# Editing a minibinder against a stress-response A/B barrel protein

The target is a stress-response A/B barrel domain-containing protein from Actinomycetes. Its binding site consists mostly of helices and adjoining loops.

Target sequence: MSVLHNVLIRWAPETPAAHRDRARGIARGLAQRIVGIEWLVEGPSVSPEGLEDGFDYALSMSFTDEAARDNYLPHPAHQELVALFADGAIEKVVVYDLVA

Starting binder, 94 residues: HLSEEEREEFYEAFLEELIRILEEVFEEVYQEMAPDLSEEEKEALLERAKRIVRFIMESQKGLIKKIAENPGAQEKYREMSKIFMRMLAEDLLQ

Modelled complex:
Amino acid sequence: MSVLHNVLIRWAPETPAAHRDRARGIARGLAQRIVGIEWLVEGPSVSPEGLEDGFDYALSMSFTDEAARDNYLPHPAHQELVALFADGAIEKVVVYDLVA
Amino acid sequence: HLSEEEREEFYEAFLEELIRILEEVFEEVYQEMAPDLSEEEKEALLERAKRIVRFIMESQKGLIKKIAENPGAQEKYREMSKIFMRMLAEDLLQ
């Protein structure tokens, strides 16, 4: 059973564009560096509904199974991305995993 | 089968172990790449790294508790963490 991993980010107001671009660059490269990601998409909201509640970036991916998702979490490539978030880049994060 | 209290105790011990590993990795990197750092500079970089590692571990607490009875998964986690910690140490020194 595939696992869908969805991450919504509200950037900290003072985050430089270059810092956001660096984080997005790492995010786009994850699928090539980490085994078990079936697909990955990232980017800003394009919803016309305006219900983002200030979340202005999403990272979504599909893992082949729960084990692949569990192996992703400690992977150094993923930890690089989380380190950028932990180092003052985000105001809030929501993570929502579901079985597909 | 571990109780939730036992899993929480494991988490805290595992976090302490990872912090000790982080200290060792940072000392190795300092000797290799920045032997002339002052003690104040070393301490500041290490404290910043500890905050980052604690954030990461808190975000993965559920996974850590899940592997509490799996020594192979624990060793894999330590291995991956050391790789990341070297990358972090090098990045923060720049």

The binder's second and third helices face the target mainly between Asp70 and Asp87. All structures and binding effects here come from computation rather than measurement. Each candidate is made from the template, the best design so far, and compared with it. Edits carry forward only when a candidate becomes the template.

## Gln60Arg and Met87Ser

Q: How does this candidate compare with the template in predicted affinity?

A: It falls far short. In the template, binder Gln60 hydrogen-bonds to the target's Gln79 and Leu73 backbone, while binder Met87 rests against target Glu80. The candidate has no reliable bound model, and neither edit can be blamed alone.

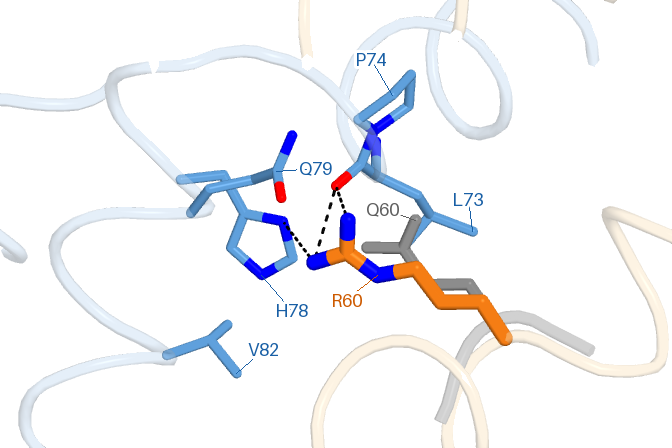
Gln60Arg near target Leu73 and Gln79, with the old side chain gray, the new one orange and target residues blue. Only one of the repeated predictions is pictured each time, with dashes for its possible hydrogen bonds; the text follows the consensus of the predictions, so the two can differ.

## Gln60Ile and Asp91Phe

Q: Would this candidate outcompete the template?

A: No, it is predicted to lose badly. Its placement is uncertain, but these nonpolar side chains can supply neither binder Gln60's hydrogen bonds nor binder Asp91's salt bridge with target Arg22.

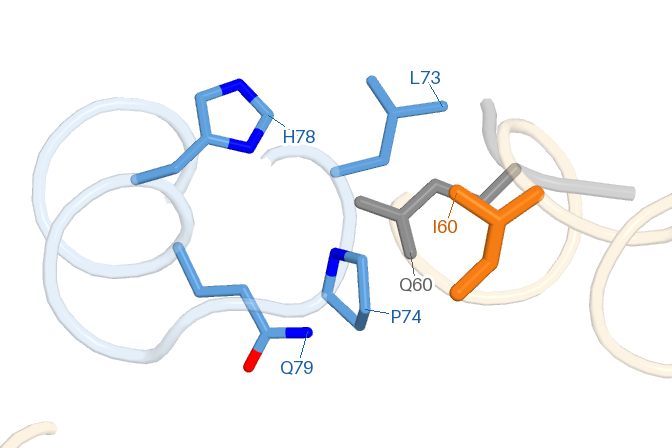
Gln60Ile beside target Leu73, His78 and Gln79.

## Phe84Arg

Q: Judge Phe84Arg: does predicted binding drop?

A: Yes, steeply. Binder Phe84, on the third helix, covers target Pro76, Gln79, Glu80 and Ala83. No dependable complex emerges with arginine, whose flexible, charged side chain probably substitutes poorly for a flat ring.

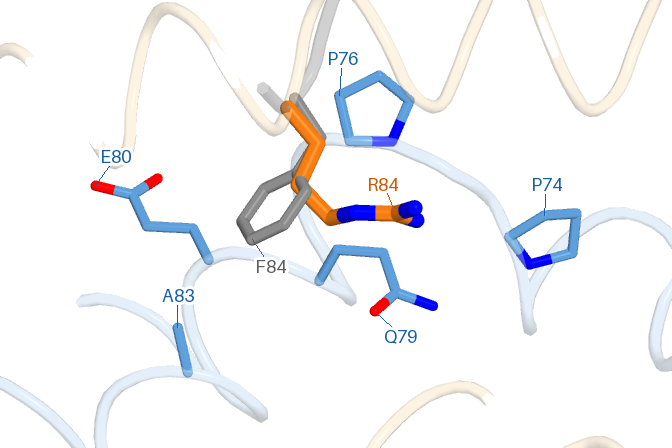
Phe84Arg with target Pro76, Gln79, Glu80 and Ala83.

## Tyr77Lys

Q: How does Tyr77Lys compare in affinity?

A: It is predicted to trail the template by far. Binder Tyr77 lies against target Pro74, and aromatic rings generally pair well with proline. Losing that pairing may explain why the lysine candidate cannot be placed reliably.

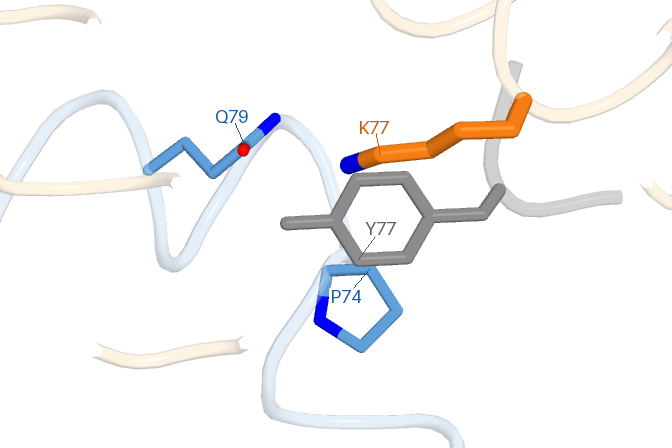
Tyr77Lys near target Pro74 and Gln79.

## Gln60Ile

Q: Would Gln60Ile alone outcompete the template?

A: No, it is expected to lose heavily, again without a clear binding geometry. This second-helix edit is therefore damaging even without Asp91Phe, plausibly because isoleucine's branched hydrocarbon cannot replace glutamine's hydrogen bonds.

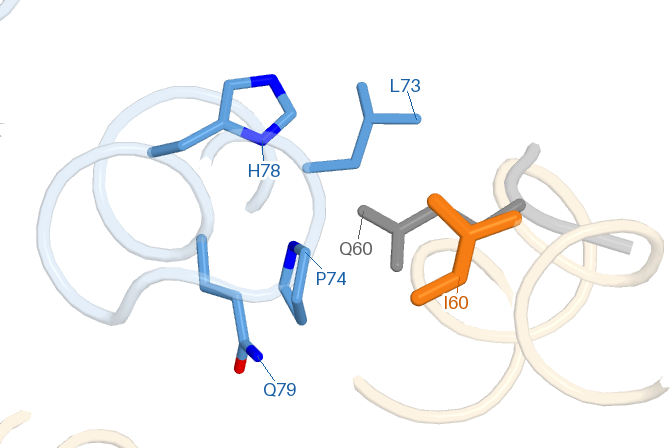
Gln60Ile with target Leu73, Pro74 and Gln79.

## Phe84Trp

Q: Judge Phe84Trp: does modelled binding drop?

A: Yes, it drops. Tryptophan still meets target Pro76 and Gln79 but loses Glu80 and Ala83. Being aromatic is apparently not enough, and phenylalanine's smaller ring seems to fit this patch better.

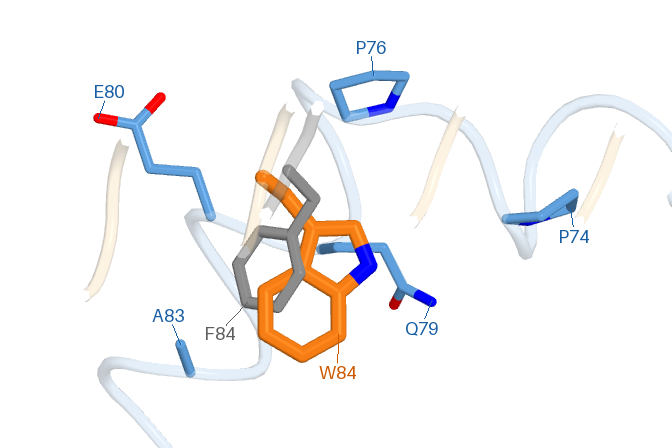
Phe84Trp among target Pro76, Gln79, Glu80 and Ala83.

## Gln60Met

Q: Where does Gln60Met stand against the template in predicted affinity?

A: It falls short. Methionine touches target Leu73 and Pro74 but gives up the hydrogen bonds. The added packing does not seem to repay that loss.

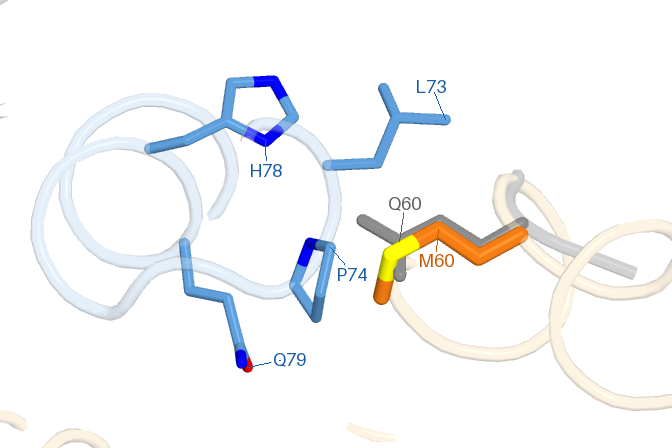
Gln60Met beside target Leu73 and Pro74.

## Met80Gln

Q: Would Met80Gln outcompete the template?

A: Yes, the prediction is that it would, and it becomes the template. On the binder's third helix, both side chains lie against target Pro74 and Pro76, so the contacts do not explain the gain. A polar amide may suit these surroundings better.

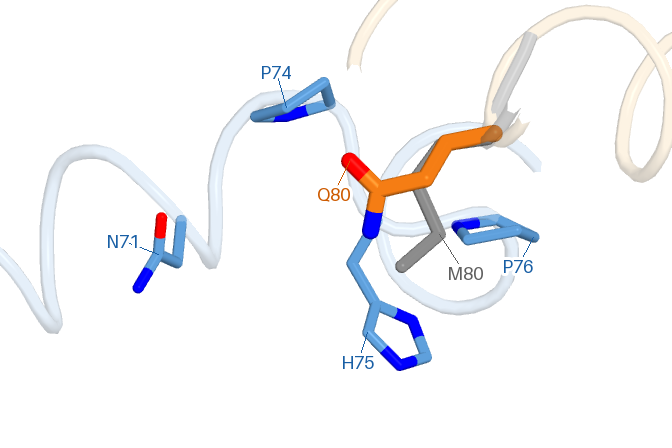
Met80Gln with target Pro74, His75 and Pro76.

## Ile56Thr and Lys66Trp

Q: Judge this pair: does computed binding drop?

A: Yes, sharply, leaving no trustworthy bound structure. Binder Ile56 normally contacts target Gln79 and Val82, while binder Lys66 pairs with target Glu66 and Asp70. Threonine offers less nonpolar surface and tryptophan has no charge, so either could be responsible.

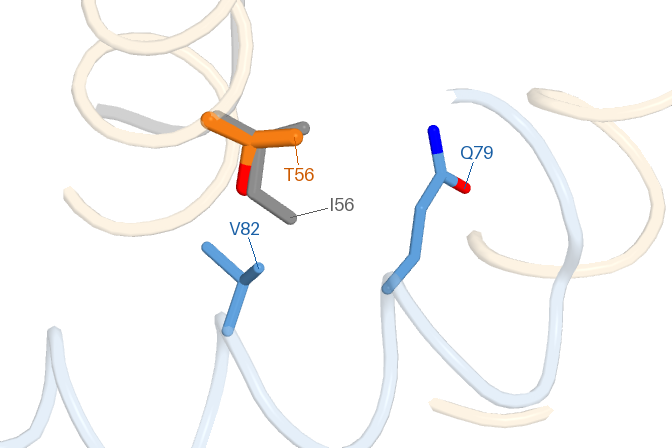
Ile56Thr near target Gln79 and Val82.

## Ile56Gln and Leu63Met

Q: How does this candidate's predicted affinity compare with the template's?

A: It is far lower. Binder Leu63 sits against target Asp70 and Leu73, but the new contacts are uncertain. A polar residue at binder position 56 may suit target Val82 poorly, though neither edit is tested alone.

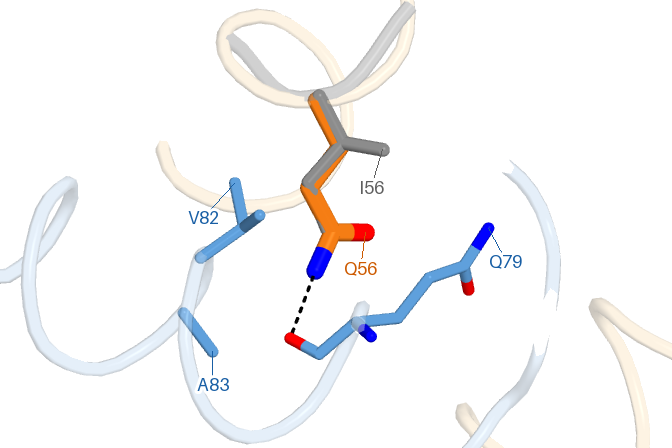
Ile56Gln with target Gln79, Val82 and Ala83.

## Leu63Asp

Q: Would Leu63Asp outcompete the template?

A: No, it is predicted to lose. Aspartate keeps contact with target Leu73 but not Asp70, whose like charge may repel it. Among other shifts along the second helix, binder Lys66 loses its salt bridge to target Glu66.

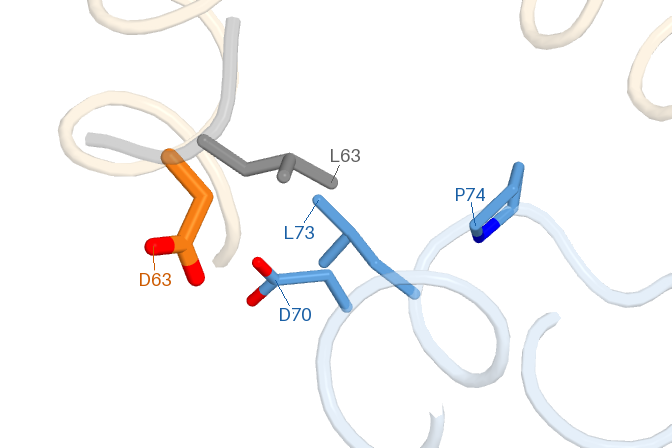
Leu63Asp beside target Asp70 and Leu73.

## Gln60His

Q: Judge Gln60His: does predicted binding drop?

A: No, it holds about steady, and the template keeps Gln60. Histidine preserves both the packing and the backbone hydrogen bond at target Leu73, while binder Lys76 gains a hydrogen bond to target Asn71. The position seems to want a moderately sized hydrogen-bond donor, which would exclude the longer, charged arginine.

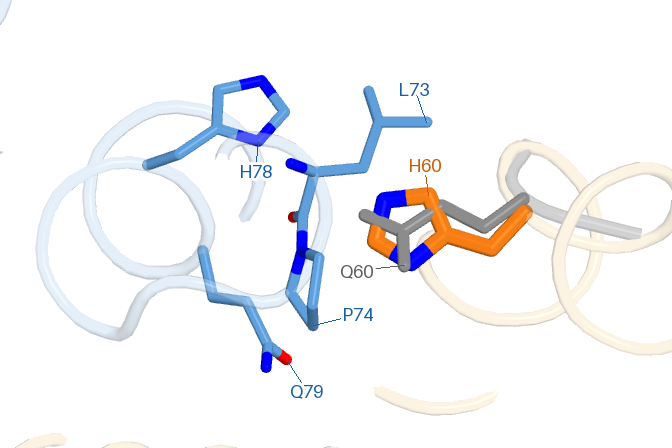
Gln60His near target Leu73 and His78.

## Gln80Ile

Q: How does Gln80Ile compare in modelled affinity?

A: It falls far below the template, with no settled placement. Binder Gln80 lies along target Pro74 and Pro76. Since nonpolar methionine also fits there, isoleucine's branching near the backbone may be the problem.

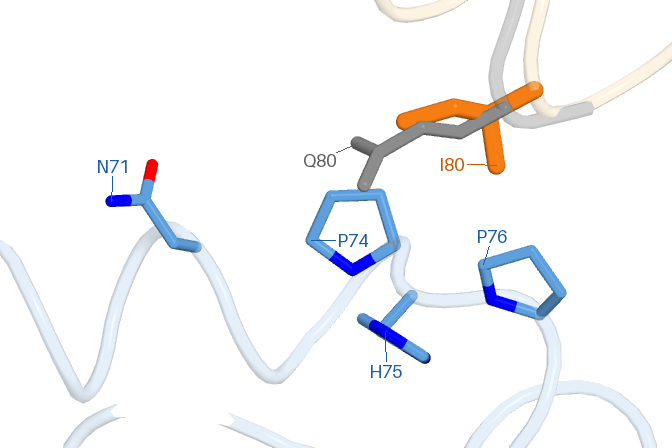
Gln80Ile with target Pro74 and Pro76.

## Lys76Asn

Q: Would Lys76Asn outcompete the template?

A: Yes, by a wide predicted margin, and it becomes the template. Lysine only grazes target Asn71, and asparagine only grazes Asn71 and Pro74, so local contacts explain little.

Elsewhere, binder Arg51 takes over from Arg48 in the salt bridge to target Asp87. Binder Phe55 gains target Phe85, binder Ile56 gains target Ala83, and binder Ile52 loses target Ala86 and Asp87. The second helix may be seating itself better.

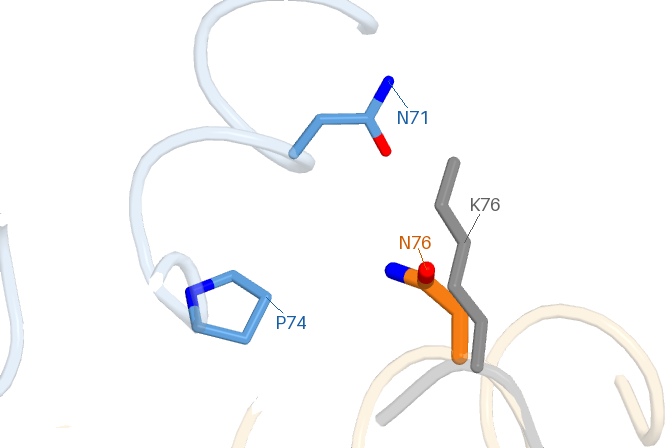
Lys76Asn near target Asn71 and Pro74.

## Ser59Met

Q: Judge Ser59Met: does computed binding drop?

A: No, it stays about level, and the template is unchanged. Methionine packs against target Val82, which serine hardly reaches, but binder Gln60 stops packing against target Leu73. The two changes may cancel.

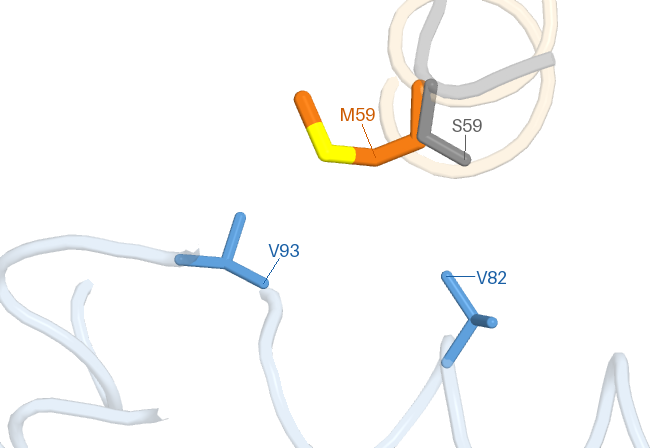
Ser59Met with target Val82 and Val93.

## Phe55Met

Q: Where does Phe55Met stand in predicted affinity?

A: It stands far behind the template. Binder Phe55 spans target Val82, Phe85 and Ala86, whereas methionine retains only Ala86. This hydrophobic patch probably needs the breadth of a ring.

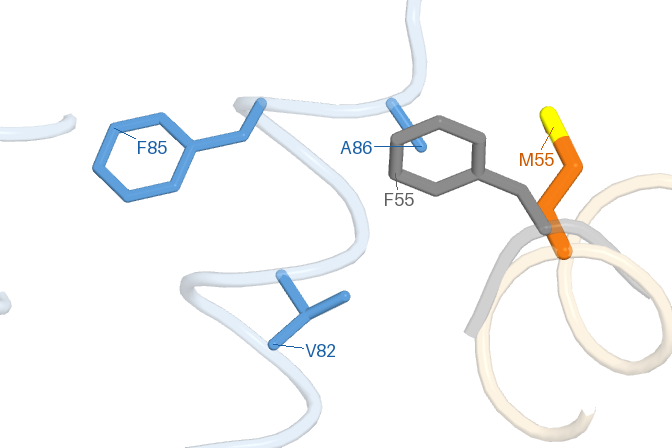
Phe55Met beside target Val82, Phe85 and Ala86.

## Ser59Met and Leu63Tyr

Q: Would this pair outcompete the template?

A: Yes, it is expected to, and both edits enter the template. Binder Met59 now reaches target Val93 as well as Val82, and tyrosine keeps leucine's contacts with target Asp70 and Leu73. Binder Ser81 gains a hydrogen bond to target Gln79, while binder Gln60 again loses its packing against target Leu73. Since Ser59Met alone is neutral, the gain seems to need Tyr63, by itself or together with Met59.

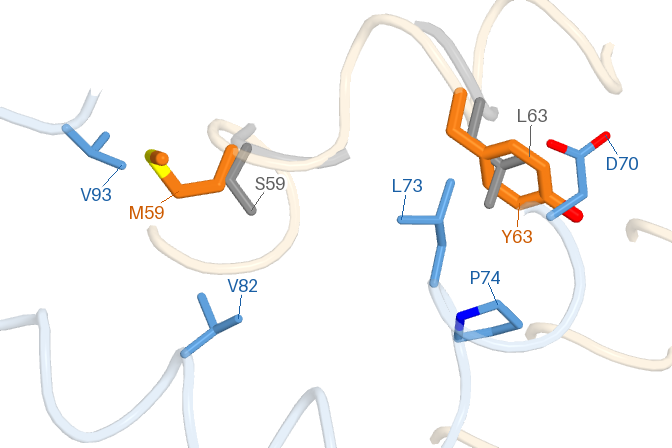
Leu63Tyr and Ser59Met with target Asp70, Leu73, Val82 and Val93.

## Asp36Asn

Q: Judge Asp36Asn: does modelled binding drop?

A: No, it holds about steady, and the edit is not kept. Neither residue at this binder loop position makes lasting contact with the target, so the charge probably matters little.

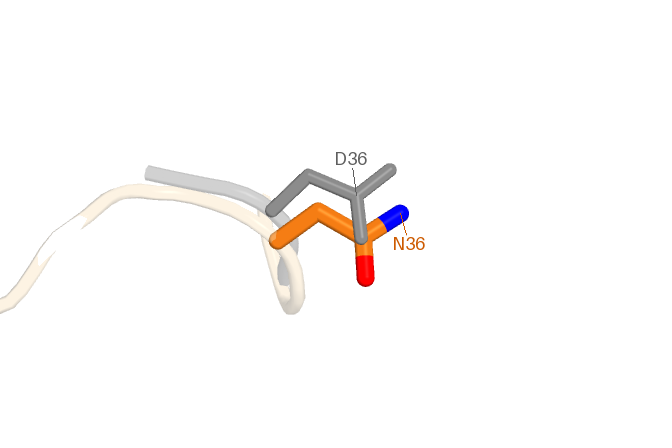
Asp36Asn, with no target residue close enough to draw.

## Ser81Tyr

Q: How does Ser81Tyr compare with the template in predicted affinity?

A: It falls short. Serine's hydrogen bond to target Gln79 disappears, and tyrosine finds no steady partner. Binder Gln60 and Tyr77 bond to that glutamine instead, but binder Ile56 loses contact with it and binder Phe84 loses target Ala83. The added bulk may disturb nearby packing.

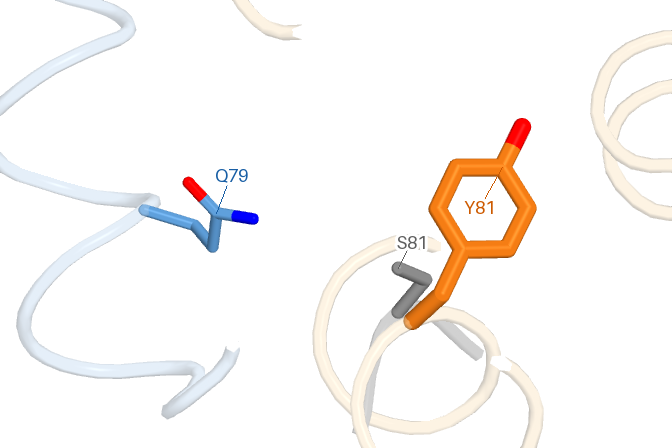
Ser81Tyr beside target Gln79.

## What this target wants from a binder

The best design carries Ser59Met, Leu63Tyr, Lys76Asn and Met80Gln. It is predicted to bind far better than the start, with a confidently modelled interface.

Final sequence: HLSEEEREEFYEAFLEELIRILEEVFEEVYQEMAPDLSEEEKEALLERAKRIVRFIMEMQKGYIKKIAENPGAQENYREQSKIFMRMLAEDLLQ

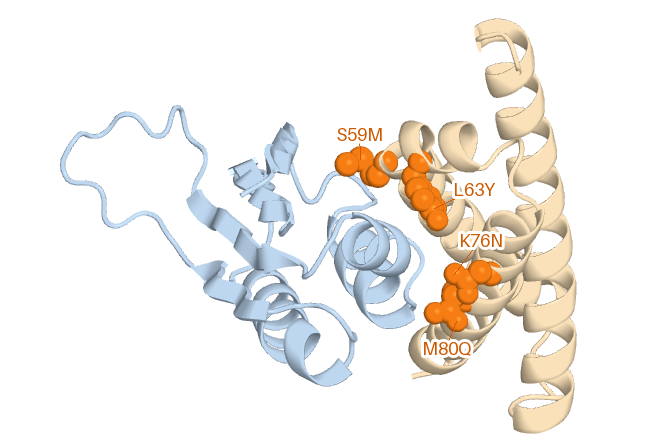
The final complex, target pale blue and binder pale orange, with side chains that differ from the start as orange spheres.

On the binder's second helix, the predictions favor nonpolar side chains around target Val82: Phe55, probably Ile56, and Met59 when paired with Tyr63, which covers target Asp70 and Leu73. Binder position 60 does best with glutamine or histidine bonding to the target's Leu73 backbone.

On the third helix, they favor Tyr77 and Phe84 against the target's prolines, unbranched Gln80 between them, small Ser81 and Asn76 at the fringe. Binder Arg51, Lys66 and Asp91 form salt bridges with target Asp87, Asp70 and Arg22 respectively, though none is tested alone.

The predictions disfavor a nonpolar residue at binder position 60, aspartate at 63, isoleucine at 80, a bulky ring at 81, tryptophan at 84, and loss of the rings at 55, 77 or 84.